Engineer: The target is a DUF6894 domain-containing protein from Sphingomonadales.

Target sequence: MADTYPPRSYYFHVRNGQGLIRDEEGQMVSPDKSIRQIAIEGARSVMAADVLEGFLDLSGQIEVDDDRHATILTVRFDEAIVMK

Starting minibinder: QRPERFNFSATLPPDAAGRVTSRNFLLTRFADGTVRARDVRFRERDGGRDPLEIGPIEQEAPNVYSADVRVVSSGQRYRVRFDLETLEATAEIL

A model of the two together, with the target as the first chain:
Amino acid sequence: MADTYPPRSYYFHVRNGQGLIRDEEGQMVSPDKSIRQIAIEGARSVMAADVLEGFLDLSGQIEVDDDRHATILTVRFDEAIVMK
Amino acid sequence: QRPERFNFSATLPPDAAGRVTSRNFLLTRFADGTVRARDVRFRERDGGRDPLEIGPIEQEAPNVYSADVRVVSSGQRYRVRFDLETLEATAEIL
């Protein structure tokens, strides 16, 4: 049988200059998906919405917790985009 | 001259299925006094299965704003009130 196997819940919190915006719903992620890539895309989505309001704060980050609520990964906003 | 940003979490009263959820809002108050609110979801999953439609922001007091919001997936409507001084938000079903 495949050992990796059921999806697990992960929580993608957003930290900005005002504090932590908690992801209370979480999302089920299949083992064949990259948690880091999901966090990168989430960071880009948050930044895109901020830019539409005329705001960009590169000091923000995504903090990913697993279903035991331990932080397993962080992705800074400045790691998710290319500045030129 | 810089805009002010405010994070809010509001617990939405139960929907018709009895589910209670929390939603995150980011409010921005601009130098000209304009206030905008945005539903802060990490990203839309599966094409935005449960987005919010946020209506016009109304000012109820110097630091209190409200908006009617609609959960697109269910049609459920709420009035969300934001207190920019206490950083508390509340929601009531409409």

Analyst: All structures and outcomes here are predictions, with no measured affinities behind them.

Engineer: What does Arg38Lys+Arg43Lys do to the starting binder?

Analyst: It scores below the parent. Binder Arg38, on strand 3, lies against target Ala49 and forms salt bridges with Asp50 and Glu53, while loop residue Arg43 only grazes the target. The candidate has no reliable pose. Lysine keeps the charge but lacks arginine's broad guanidinium group, which may matter, though the two mutations can't be separated here.

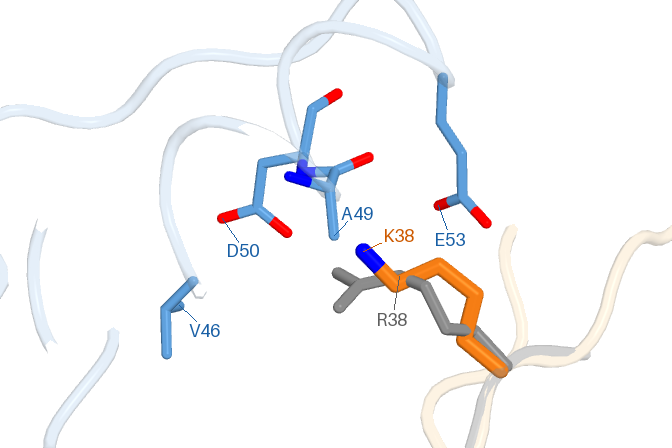
Arg38Lys laid onto the parent's pose near target Ala49, Asp50 and Glu53, with the old side chain gray, the new one orange and target residues blue. Only one of the repeated predictions is pictured each time, with dashes for its possible hydrogen bonds; the text goes by what most predictions agree on, which may be fewer bonds.

Engineer: What about Gln59Glu, on strand 5?

Analyst: Predicted affinity is essentially unchanged. Neither side chain makes lasting contact with the target, which probably explains why the added charge is tolerated. The parent stays.

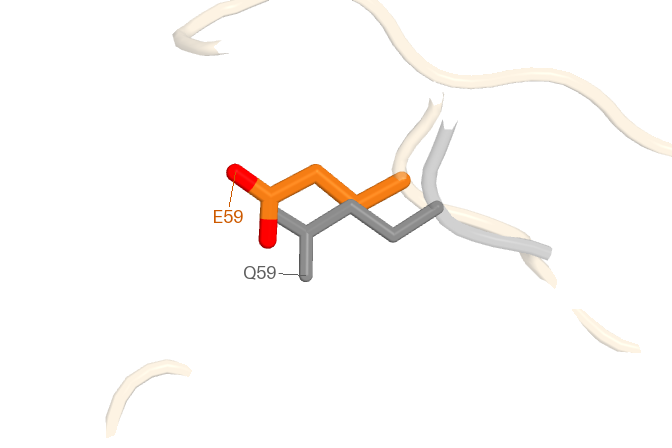
Gln59Glu, with no target residue near enough to draw.

Engineer: How does Arg5Asn+Phe30Pro fare?

Analyst: It is a far poorer predicted binder, with no dependable placement. Binder Arg5, on strand 1, rests on target Gln18 and Phe55 and pairs with Asp50 and Glu53. Asparagine is shorter and uncharged. Phe30 hardly reaches target Glu53, but proline could distort strand 2 by removing a backbone NH. Either mutation could be responsible.

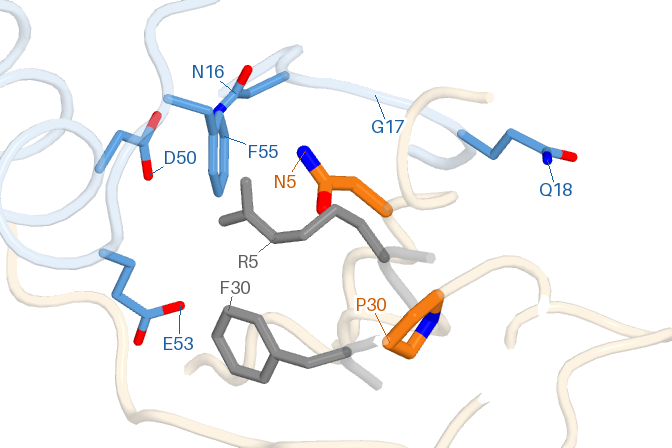
Arg5Asn+Phe30Pro, with target Gln18, Asp50, Glu53 and Phe55.

Engineer: And Asn24Phe, on strand 2?

Analyst: Predicted affinity decreases. The binder's asparagine sits against target Ile21 and hydrogen-bonds to the backbone of Arg22. A phenyl ring cannot make that bond and needs more room, which may be why no clear pose emerges.

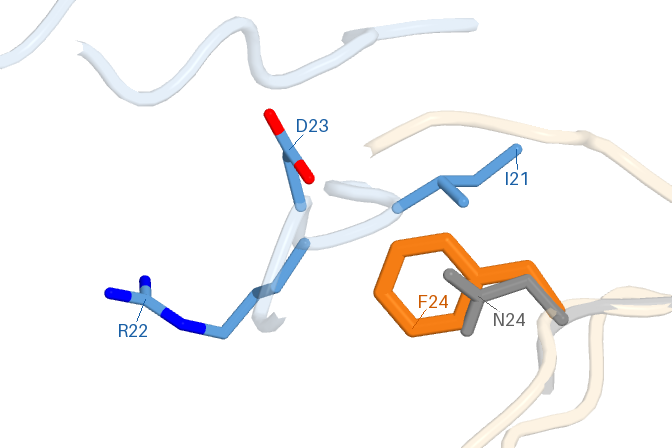
Asn24Phe laid onto the parent's pose, beside target Ile21, Arg22 and Asp23.

Engineer: What happens with Arg38Tyr?

Analyst: The candidate scores far below the parent, and its position on the target is uncertain. Tyrosine is large but neutral, so it cannot replace the salt bridges to target Asp50 and Glu53. That acidic stretch of helix seems to need a positive partner.

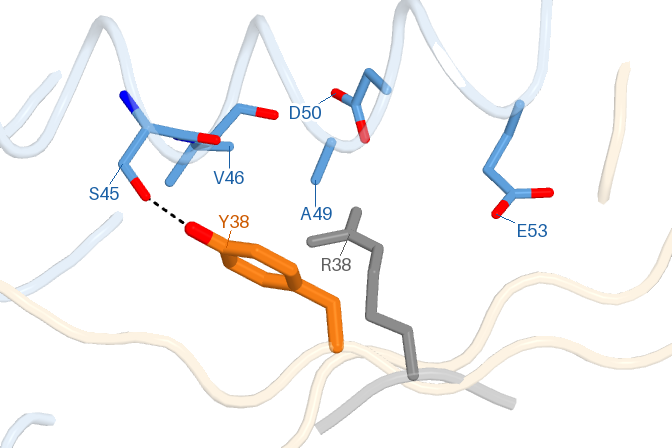
Arg38Tyr, with target Val46, Ala49, Asp50 and Glu53.

Engineer: Where does Ser22Ala+Phe42Leu land?

Analyst: Below the parent. Binder position 22, on strand 2, just brushes target Glu24 either way. In the binder's loop, Phe42 nestles among target Phe12, Ile38, Ala39, Gly42 and Ile62, whereas leucine meets Val14 and Asp23 instead. Binder Thr28 also loses its hydrogen bond to Glu53, and binder Asp46 comes close to the like-charged Glu25. Leaving the hydrophobic patch may hurt, but neither mutation appears alone.

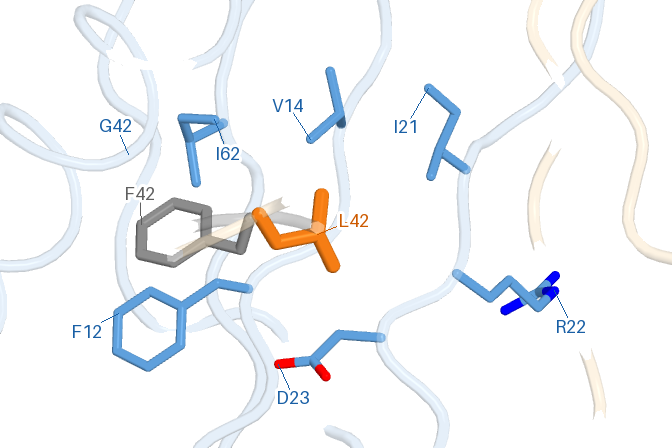
Phe42Leu, with target Phe12, Val14, Asp23, Gly42 and Ile62.

Engineer: What does Thr28Val do, on strand 2?

Analyst: Predicted affinity decreases sharply, and no convincing pose remains. Valine has nearly threonine's shape, with a methyl replacing the hydroxyl. That points to the binder's hydrogen bond with target Glu53 as the important loss.

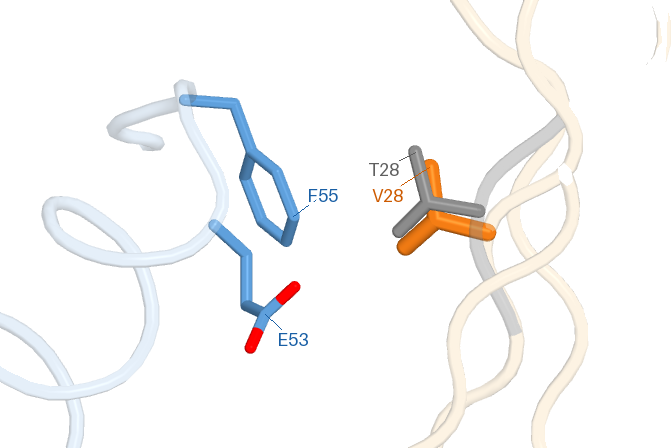
Thr28Val, with target Glu53 and Phe55.

Engineer: How about Leu26Ile+Phe42Val?

Analyst: This is a far better predicted binder, and it becomes the parent. On strand 2, Leu26 only skims target Asn16 and Asp50, whereas isoleucine settles against Ile21, which binder Val40 no longer touches. Val42 keeps contact with target Phe12 and Gly42 and adds a backbone hydrogen bond to Gln27. Binder Ser22 now leans on Glu24, and Arg43 gains salt bridges with Asp23 and Glu25. Both new residues are beta-branched and may seat the strand and loop more snugly, but the credit belongs to the pair.

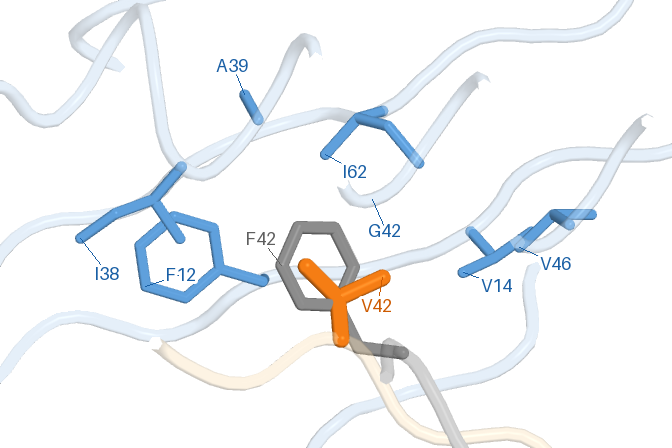
Phe42Val, with target Phe12, Val14, Ile38 and Gly42.

Engineer: On that parent, what does Arg41Lys give?

Analyst: It scores about level, so the parent stays. This binder loop residue trades a salt bridge with target Glu25 for one with Asp23. With several acids close together, either positive side chain can apparently find a partner.

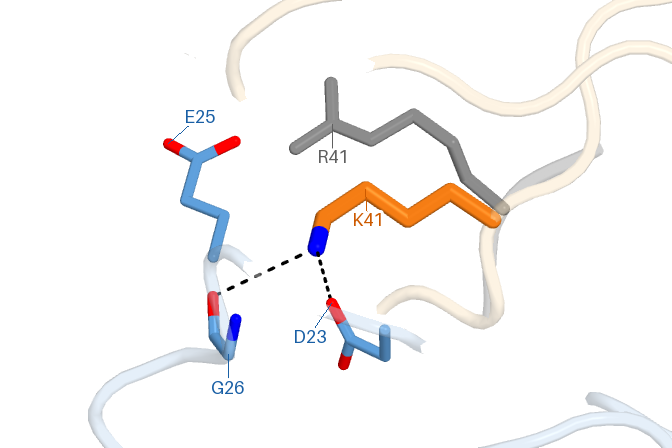
Arg41Lys, with target Asp23, Glu25 and Gly26.

Engineer: And Arg38Lys by itself?

Analyst: Predicted affinity decreases steeply. Binder Arg38 links target Asp50 and Glu53 while lying on Ala49 and Asp50, but lysine keeps only the Glu53 salt bridge. The binder shifts: its strand 1 gains backbone hydrogen bonds with target Gln18, while Thr28 and Phe30 both let go of Glu53. Charge alone seems insufficient, and arginine's ability to engage both acids is the likely difference.

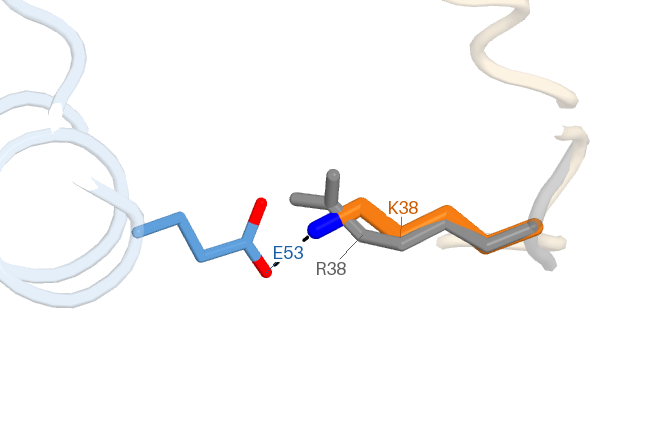
Arg38Lys, with the old binder laid onto the new pose beside target Glu53.

Engineer: What about Arg5Lys+Asn7Leu, both on strand 1?

Analyst: The pair scores below the parent. Binder Lys5 retains target Asp50 and Phe55, and adds a salt bridge to Asp57 and backbone hydrogen bonds to Asn16 and Gln18. Leu7 gives up asparagine's hydrogen bond to Asn16 and spreads over target residues including Val14, Leu20 and Ile21. The pose moves, separating binder Asn24 from Arg22, Phe30 from Glu53 and Val42 from Phe12. The new contacts apparently don't make up for those displaced, though the blame can't be assigned to one mutation.

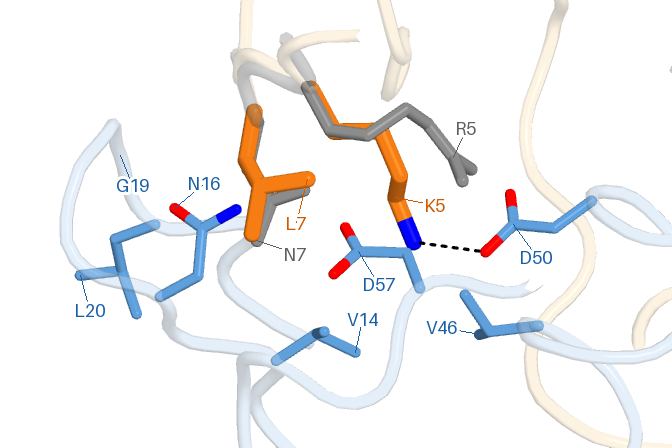
Arg5Lys+Asn7Leu, with the old binder laid onto the new pose near target Val14, Asn16, Asp50 and Asp57.

Engineer: What is the effect of Arg43Gly?

Analyst: Predicted affinity hardly moves, and the parent is kept. Binder Arg43 pairs with target Asp23 and Glu25 and rests on Gln27, while glycine merely grazes Gln27 and Ile38. The contacts don't explain so little change, although loop salt bridges can be worth little when water competes for the charges.

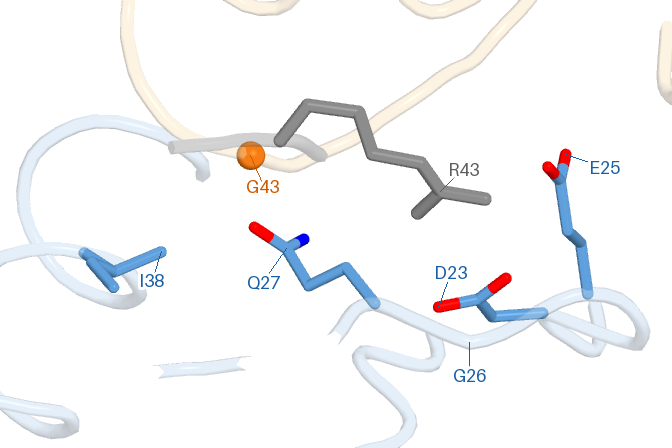
Arg43Gly, with target Asp23, Glu25, Gln27 and Ile38.

Engineer: And Val69Ile, on strand 6?

Analyst: It scores above the parent and takes its place. Neither residue touches the target consistently. Elsewhere, binder Arg43 gains a hydrogen bond to the backbone of target Gly26 and loses its Glu25 salt bridge, and Val42 loses its bond to Gln27. Those exchanges don't clearly account for the gain. Better packing within the binder is a possibility.

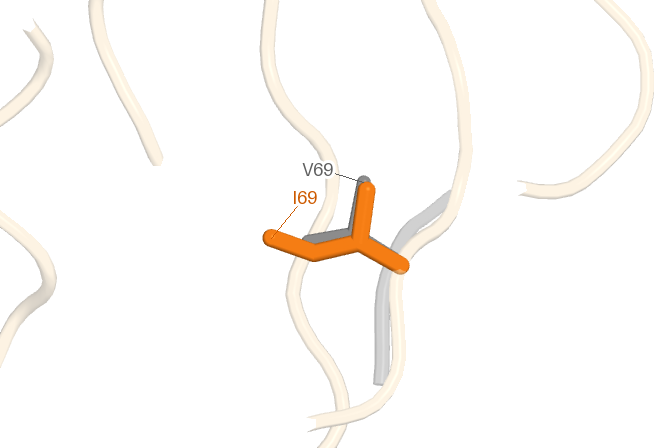
Val69Ile, with no target residue within drawing range.

Engineer: How does Thr28Lys compare with this parent?

Analyst: It is a much poorer predicted binder, with no trustworthy pose. Lysine could in principle pair with target Glu53, but it is far longer than threonine. Taken with the valine result, this suggests the binder needs a short hydrogen-bonding side chain here.

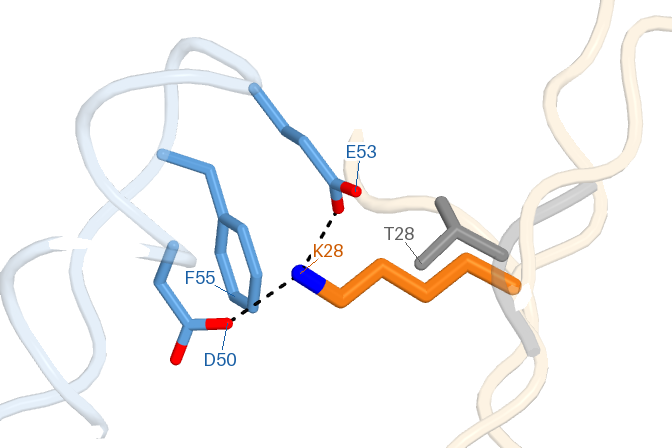
Thr28Lys, with target Asp50, Glu53 and Phe55.

Engineer: What comes of Thr21Lys+Arg38Trp?

Analyst: A large decrease in predicted affinity. On strand 2, binder Lys21 makes a salt bridge with target Glu25, which threonine scarcely reaches. Trp38 covers target Val46 and Ala49 but forfeits the salt bridges to Asp50 and Glu53, and the binder's loop contacts rearrange. The other substitutions at 38 make tryptophan the likelier cause, though it isn't isolated.

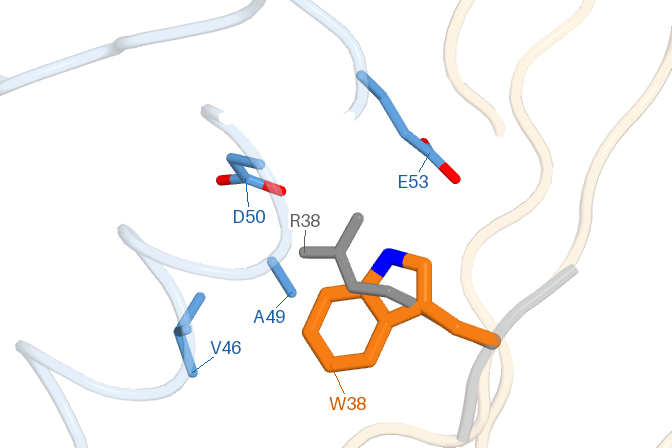
Arg38Trp, with target Val46, Ala49, Asp50 and Glu53.

Engineer: And Thr34Arg+Arg41Lys?

Analyst: That candidate scores far below the parent. Binder position 34, on strand 3, has no stable target contact before or after. Lys41 again switches from target Glu25 to Asp23. Binder Arg43 loses Asp23, Gly26 and Gln27, while Val42 regains its backbone bond to Gln27. Arg41Lys alone is neutral on the previous parent, so suspicion falls on Thr34Arg or the combination, but the contacts offer no clear mechanism.

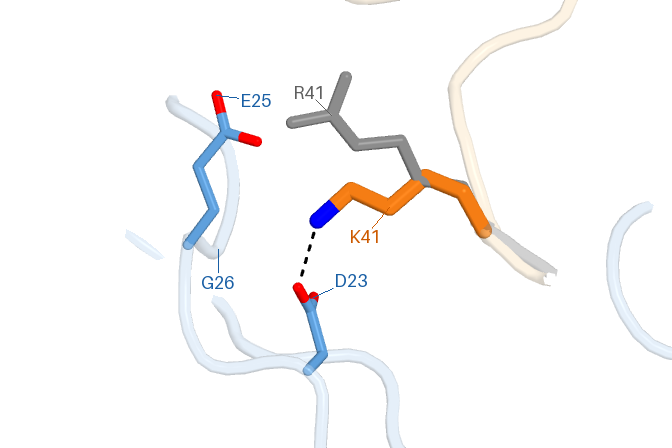
Arg41Lys, with target Asp23, Glu25 and Gly26.

Engineer: Which design is best overall?

Analyst: The one carrying Leu26Ile+Phe42Val+Val69Ile. It scores far above the start, and its interface is predicted with confidence.

Final sequence: QRPERFNFSATLPPDAAGRVTSRNFILTRFADGTVRARDVRVRERDGGRDPLEIGPIEQEAPNVYSADIRVVSSGQRYRVRFDLETLEATAEIL

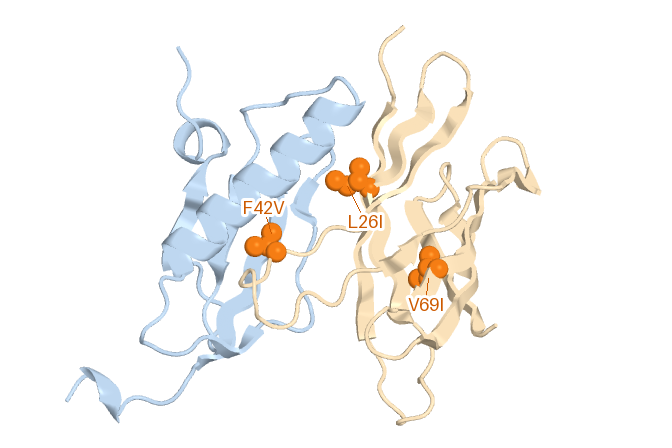
The final complex, with the target pale blue, the binder pale orange and the side chains that differ from the start as orange spheres.

Engineer: What does this target want from a binder?

Analyst: The predictions favor a precise polar match to target Asp50 and Glu53: binder Arg38 bridging both, and Thr28 offering Glu53 a short hydroxyl. Binder Arg5 serves the same acids and Asn7 bonds to target Asn16, though both are only mutated in pairs. Binder Asn24 suits the backbone of target Arg22.

For the hydrophobic contacts, they favor binder Ile26 on target Ile21 together with Val42 on Phe12 and Gly42. Binder Ile69 helps from outside the interface, while positions 41, 43 and 59 each tolerate a single substitution.

They disfavor lysine or aromatics at binder position 38, valine or lysine at 28, and phenylalanine at 24. New contacts also appear to be a poor trade when they shift the binder away from target Glu53.